# Editing a minibinder against a bacterial nucleotidyltransferase domain

The surface covered by this binder consisted of a helix with exposed hydrophobic side chains, a short neighbouring helix and a strand, with acidic residues around the edges. It belonged to a bacterial polymerase beta nucleotidyltransferase domain-containing protein.

Target sequence: MSRLPIEKVNQLVGLVKNILSSFPEVGFAYLYGSARSARKGQTGLPLPRDIDVAVYVKEGDPVRLELALQMEFHKLTGLPPEVLDVRSLNGAPLSVVIEIVMQGELLLCREMDAHAEFVEEVANKYRQLRGLIEVAYA

Starting minibinder, 67 residues: MDLKEKRKKFIEKYKDMDPEKVLEEVLKKLPPDSAKARLVKKFFKKYITPENYERLIFNFFELLVNN

Backbone model:
Amino acid sequence: MSRLPIEKVNQLVGLVKNILSSFPEVGFAYLYGSARSARKGQTGLPLPRDIDVAVYVKEGDPVRLELALQMEFHKLTGLPPEVLDVRSLNGAPLSVVIEIVMQGELLLCREMDAHAEFVEEVANKYRQLRGLIEVAYA
Amino acid sequence: MDLKEKRKKFIEKYKDMDPEKVLEEVLKKLPPDSAKARLVKKFFKKYITPENYERLIFNFFELLVNN
């Protein structure tokens, strides 16, 4: 797949925000990965080939939601559906969730209190993990 | 035959079948390199486990009959 120039990244992220907002099953969502790094203005890194999005699923089947989002993206853009890569935050490994919450860009949030609780829980688990690592390597 | 009955027959036909053969049969129904074919391959690779199998073939059925 072709590299996406930053102007295209910004255009596609705007479209992805709109797509996410049309799916009520999405509680909140983050942009992460190389597209996030590009939007932060990091230099010296390759431009992204895709848009990575992590979603917190309020209800329903996460696999169905991921498939539906990628198909809707394809319908609206004509691009290969894998240019938008969606993963669920529900049940993702803790290390992945920590990276996304700490480094990602929040794209949509329908549930402010639930999102705040999620971030706090992730932060607490991160502090516990870091403390264990420091003790083991002390 | 209505959509619910077609879905039930599709799932019953494939749920106990070898997953790789199910993938092959689903892909035969789709144009090569189509958006649907690309997603079927990706989701099979990403989600194929014994506990997800019935849900996965249900999602493939929905993809084949919608749009």
């Amino acid at each position: 797949m072709s590299r996406l120039p930053i102007e295209k990244v910004n255009q596609l992220v705007g479209l992805v925000k709109n797509i996410l907002s049309s799916f009520p099953e999405v509680g909140f969502a983050y942009l992460y990965g190389s597209a996030r790094s590009a939007r932060k203005g990091q230099t010296g890194l390759p431009l992204p080939r895709d848009i990575d999005v992590a979603v917190y699923v309020k209800e329903g089947d996460p696999v169905r939601l991921e498939l539906a989002l990628q198909m809707e993206f394809h319908k609206l853009t004509g691009l290969p559906p894998e240019v938008l890569d969606v993963r669920s935050l529900n049940g993702a490994p803790l290390s992945v969730v920590i990276e996304i919450v700490m480094q990602g860009e929040l794209l949509l949030c329908r549930e402010m209190d639930a999102h705040a609780e999620f971030v706090e829980e992730v932060a607490n688990k991160y502090r516990q993990l870091r403390g264990l690592i420091e003790v083991a390597y002390a | 035959m209505d959509l619910k009955e077609k879905r039930k027959k599709f799932i019953e036909k494939y749920k106990d079948m070898d997953p790789e053969k199910v993938l092959e049969e689903v892909l035969k129904k789709l144009p090569p390199d189509s958006a649907k074919a690309r997603l079927v391959k990706k989701f099979f690779k990403k989600y194929i486990t014994p506990e997800n199998y019935e849900r996965l073939i249900f999602n493939f059925f929905e993809l084949l009959v919608n749009n």

The binder met this surface with its third and fourth helices. Each variant was built from, and compared with, the best design so far, called the baseline. All structures were modelled, and each effect on binding was assessed by computation, without laboratory measurement.

## Variant 1: A35S/K46R

Both edits fell in binder helix 3, where A35 rested against target M71, H74 and P81, and K46 formed a salt bridge with target E66 and a hydrogen bond to the V86 backbone. Predicted binding was reduced. The complex could not be modelled reliably, although a serine hydroxyl may have been a poor fit for the largely nonpolar site around position 35.

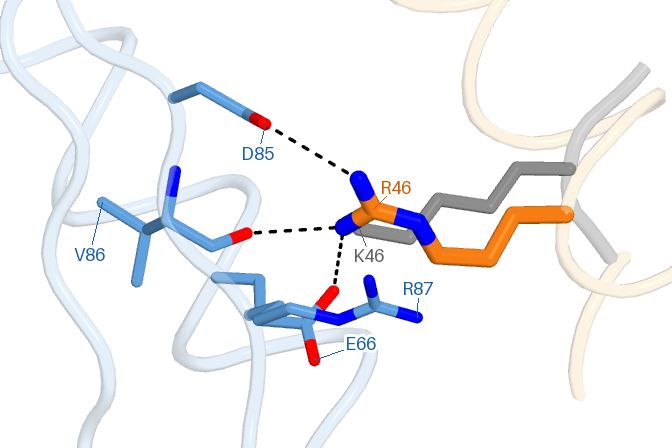
K46R near target E66, D85, V86 and R87, with the old side chain gray, the new one orange and target residues blue. Throughout, dashed lines are the polar contacts of just the one model drawn; only those that persist from model to model count as bonds in the text.

## Variant 2: K46R/N66S

The lysine that reached target E66 and V86 again became arginine, this time alongside an edit to binder N66, a loop residue without lasting target contact. The predicted gain was large, and this variant became the baseline. R46 kept the lysine's interactions, added a salt bridge to target D85 and lay against R87 despite their like charges. Its broad guanidinium group probably helped by spanning both acids. Binder K42 and F43 also picked up target Q70, while S66 stayed free.

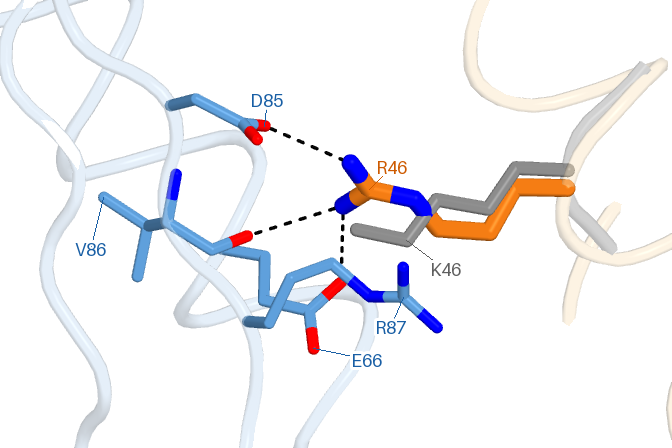
K46R beside target E66, D85, V86 and R87.

## Variant 3: R38D

Binder R38, in helix 3, lay against target P81 and formed a salt bridge with E82. Aspartate here was predicted to be very harmful. No dependable binding arrangement emerged, but reversing the charge plausibly turned attraction to E82 into repulsion.

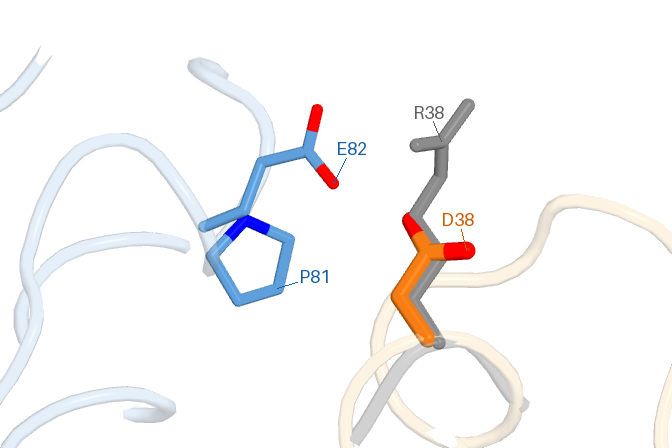
R38D with target P81 and E82.

## Variant 4: L39V/L63M

Binder L39 sat among target L67, Q70, M71 and P81, and binder L63, in helix 4, also touched M71. The variant was expected to be a much weaker binder, and its placement was uncertain. Valine is shorter than leucine and less suited to a helix, so it may have underfilled the hydrophobic patch, though L63M could also have contributed.

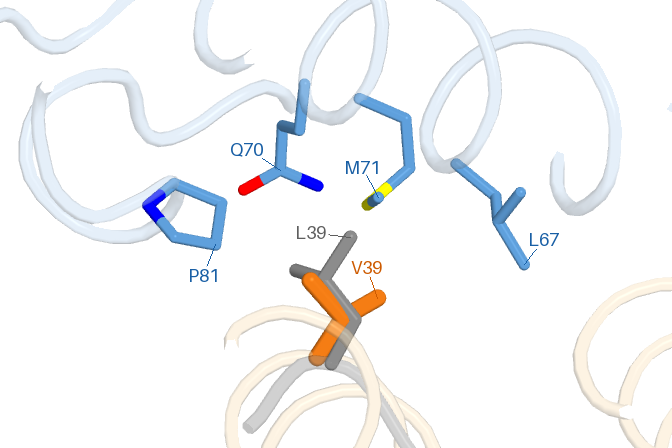
L39V among target L67, Q70, M71 and P81.

## Variant 5: A35S/K42R

These helix 3 edits replaced the alanine beside target M71, H74 and P81 and the lysine that bonded to target Q70 and D85. A large predicted loss followed, with no trustworthy model of the contacts. Both variants containing A35S had fared poorly, which cast suspicion on the serine without isolating it.

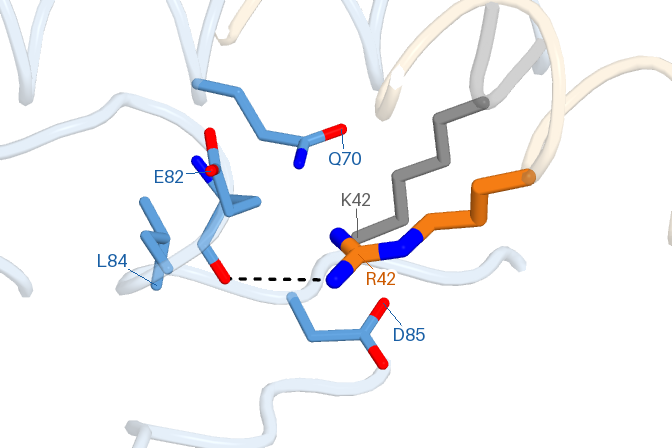
K42R near target Q70, E82, L84 and D85.

## Variant 6: R46K

Binder R46, which engaged target E66, D85, V86 and R87, reverted to lysine while S66 remained. Predicted binding was reduced. Lysine held E66 and the V86 backbone but missed D85 and R87. Binder K42 and F43 lost target Q70, although binder E62 gained a salt bridge to target R64. Arginine therefore appeared to account for at least part of the gain in variant 2.

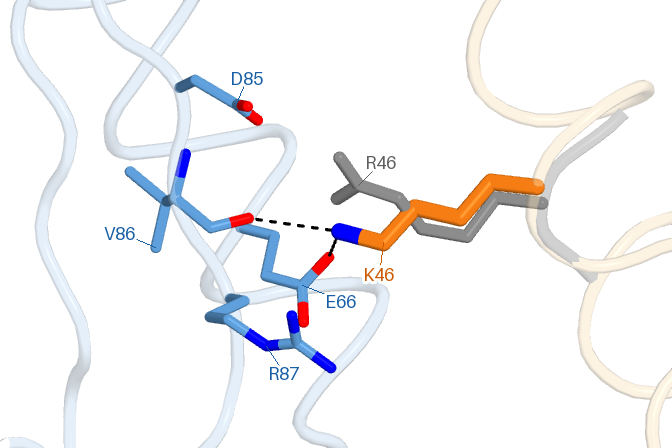
R46K beside target E66, D85, V86 and R87.

## Variant 7: Y47Q/L63F

Binder Y47, in helix 3, leaned on target V63 and hydrogen-bonded to E66, while binder L63 touched target M71. Together the edits were predicted to be very harmful, and the new contacts could not be established. Losing the tyrosine ring, crowding M71 with phenylalanine, or both could have been responsible.

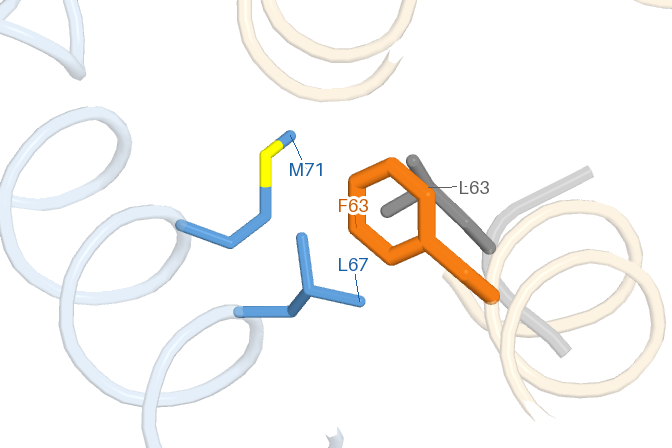
L63F with target L67 and M71.

## Variant 8: F58R

Binder F58, in helix 4, had no persistent contact with the target. With arginine there, predicted binding was improved, and the edit joined the baseline. R58 formed a salt bridge with D61, a target loop residue already met by binder R55 and N59. The likely benefit was another positive charge within reach of this acidic edge.

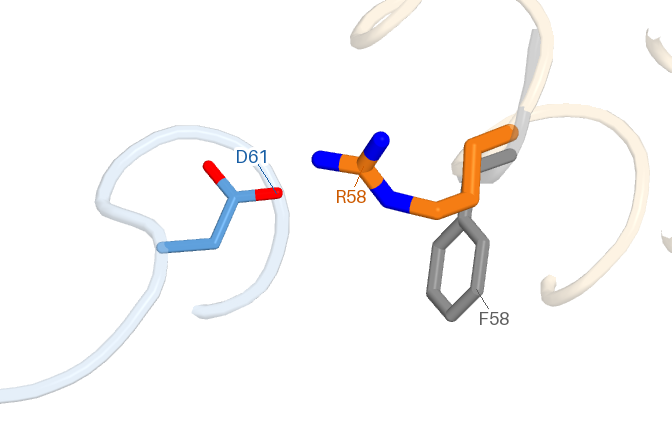
F58R and target D61.

## Variant 9: R46F

Phenylalanine replaced the binder arginine that paired with target E66 and D85, bonded to the V86 backbone and lay against R87. The result was a large predicted loss. F46 found no stable partner, and binder Y47 stopped packing against E66. A nonpolar ring presumably had little to offer a site lined with carboxylates and exposed backbone.

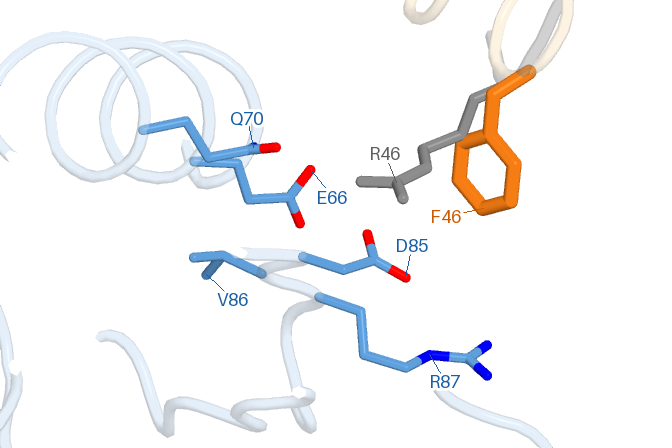
R46F near target E66, Q70, D85, V86 and R87.

## Variant 10: D18E/L56I

Neither binder D18, in a loop, nor L56, in helix 4, touched the target consistently. Predicted binding was essentially unchanged, and the edits were not carried forward. E18 stayed out of the interface and I56 only grazed target V63, as seemed reasonable for conservative changes outside the main contact area.

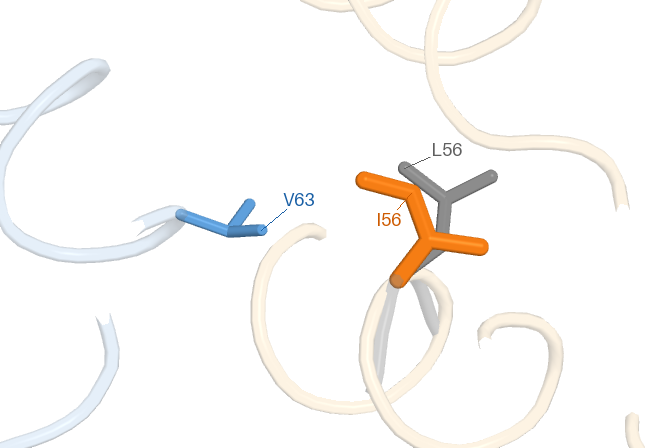
L56I and target V63.

## Variant 11: R38K/L39M

In helix 3, binder R38 met target P81 and E82, and binder L39 nestled among target L67, Q70, M71 and P81. This variant was expected to be a weaker binder. K38 kept the E82 salt bridge but lost arginine's packing, while M39 retained leucine's partners. Binder K36 slipped off target M71, and target L67 exchanged contact with binder N59 for L63. Preserving charge and hydrophobicity was apparently not enough to preserve the fit.

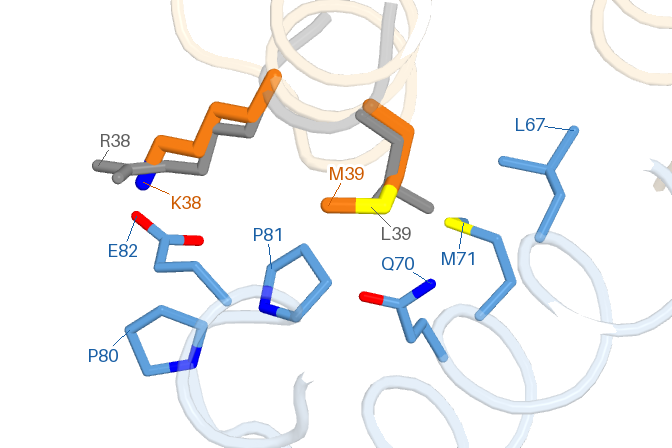
R38K/L39M with target L67, Q70, M71, P81 and E82.

## Variant 12: R46K/T49S

Binder R46, in contact with target E66, D85, V86 and R87, was edited together with T49, a loop residue outside the interface. The pair was predicted to be harmful. Lysine again missed D85 and R87, binder F43 lost target Q70, and S49 made no lasting contact. The resemblance to variant 6 pointed to the lysine as the probable cause.

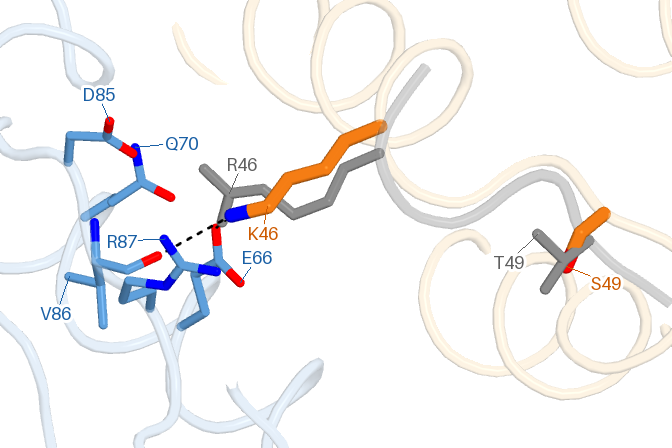
R46K/T49S with target E66, Q70, D85, V86 and R87.

## Variant 13: Y53Q

Binder Y53 lay in helix 4 without a regular target partner. Glutamine brought a predicted gain and was adopted into the baseline. Q53 had no such partner either. Binder R46 lost its bonds to target E66 and V86, and binder R55 lost packing against target V63, so the contacts did not explain the improvement.

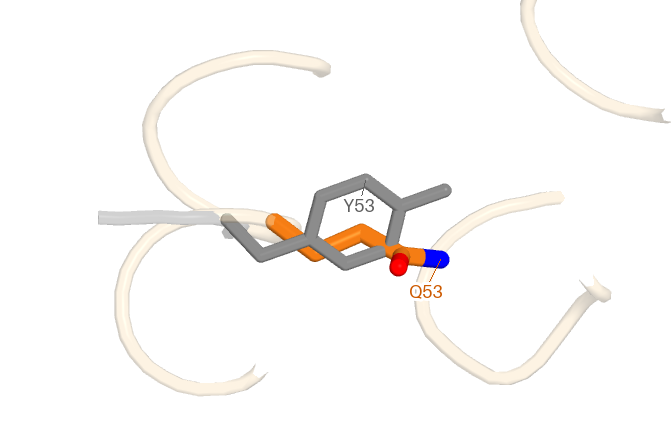
Y53Q, with no target residue near enough to be drawn.

## Variant 14: R46P

In this baseline, binder R46 paired with target D85 and rested against R87. With proline, predicted binding was greatly reduced, and the binder could not be placed with confidence. Proline lacks both the charge and a backbone amide hydrogen, so it probably removed the salt bridge and disturbed helix 3.

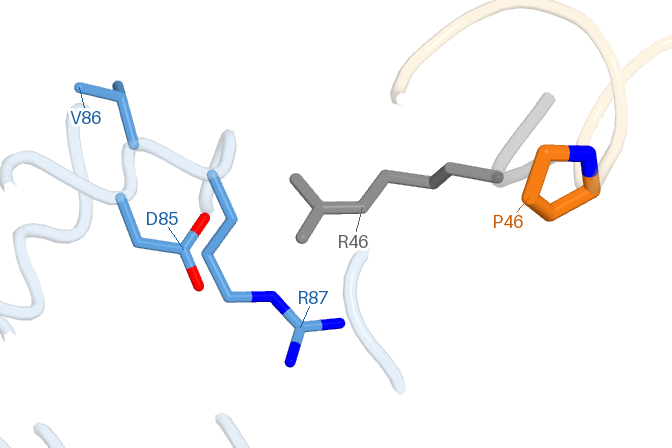
R46P beside target D85, V86 and R87.

## Variant 15: A35G/L39V

Binder A35 and L39 together covered target L67, Q70, M71, H74 and P81. Shortening both was predicted to be very harmful. No reliable complex was obtained, but less hydrophobic contact and a less stable helix were plausible causes. As in variant 4, the effect of L39V could not be separated from its companion's.

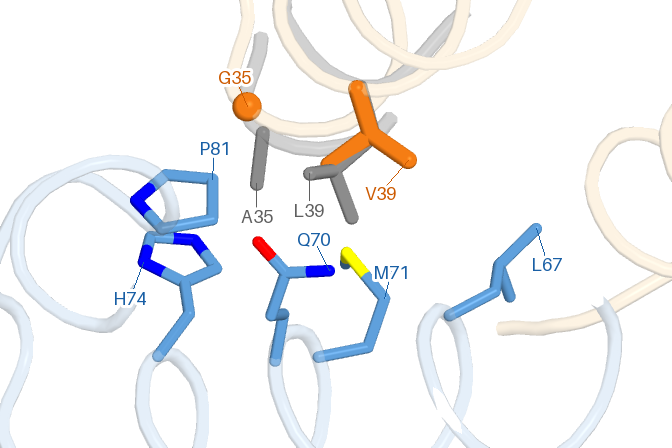
A35G/L39V among target L67, Q70, M71, H74 and P81.

## Variant 16: K36Y

Binder K36, in helix 3, lay against target M71. The tyrosine variant was expected to be a much weaker binder. Y36 only brushed M71, and binder L39 lost target L67. The rigid ring may have been unable to follow the methionine as lysine's flexible chain had, upsetting the packing nearby.

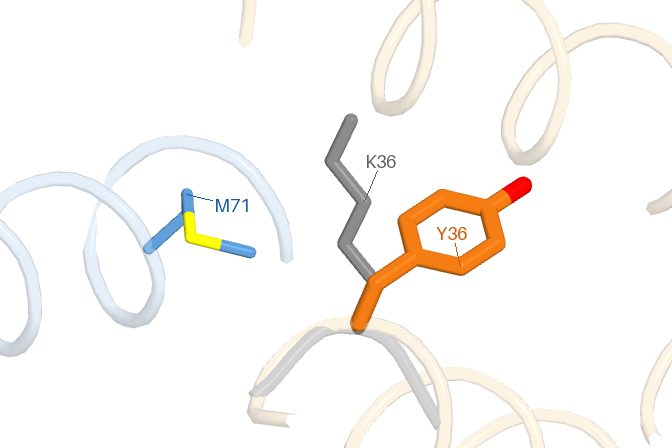
K36Y and target M71.

## Variant 17: E62S

Binder E62, in helix 4, had no sustained target contact in the baseline. Serine was predicted to be harmless but offered no clear gain, so the baseline stood. S62 hydrogen-bonded to target R64, an interaction that may have been worth little in competition with water.

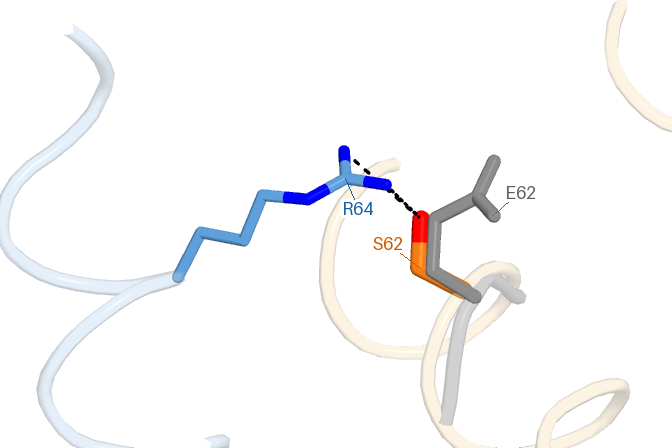
E62S and target R64.

## Variant 18: K42P/F43Y

Binder K42 bonded to target Q70 and D85, and its neighbour F43 covered target V63, E66, L67 and Q70. The predicted loss was large. Y43 kept that packing and added hydrogen bonds to E66, Q70 and the V86 backbone, and binder R46 traded target R87 for V86. P42, however, lost the lysine's contacts. That loss and the strain of proline within helix 3 probably outweighed the new bonds.

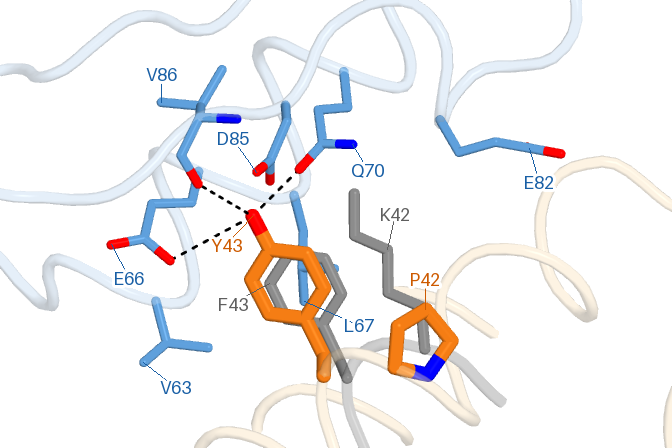
K42P/F43Y with target V63, E66, L67, Q70, D85 and V86.

## The final design: K46R/Y53Q/F58R/N66S

The best design was variant 13, which also carried the edits of variants 2 and 8. Its predicted binding was greatly improved over the start, and its interface was modelled with confidence.

Final sequence: MDLKEKRKKFIEKYKDMDPEKVLEEVLKKLPPDSAKARLVKKFFKRYITPENQERLIRNFFELLVSN

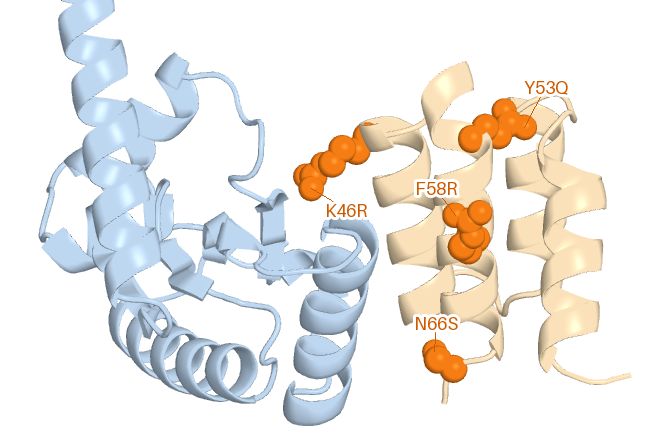
The whole final complex, with the target pale blue, the binder pale orange and side chains that differ from the start as orange spheres.

## What this target wanted from a binder

The predictions favored a closely fitted hydrophobic centre, with binder A35, L39, F43, Y47, L63 and the flexible chain of K36 covering target V63, L67, M71 and P81. Alanine at 35 and leucine at 39 looked preferable, although, of these positions, only 36 was edited alone.

Around that centre, they favored long, positively charged binder side chains facing the target's acids: R38 at E82, K42 and R46 at D85, and R55 and R58 at D61. At binder position 46, arginine outperformed lysine, phenylalanine and proline. Glutamine was preferred to tyrosine at 53, for no evident reason.

The predictions argued against an acid at binder position 38, aromatic rings at 36 or 46, proline in helix 3 and smaller side chains in the hydrophobic centre. Extra hydrogen bonds did not by themselves ensure a predicted gain.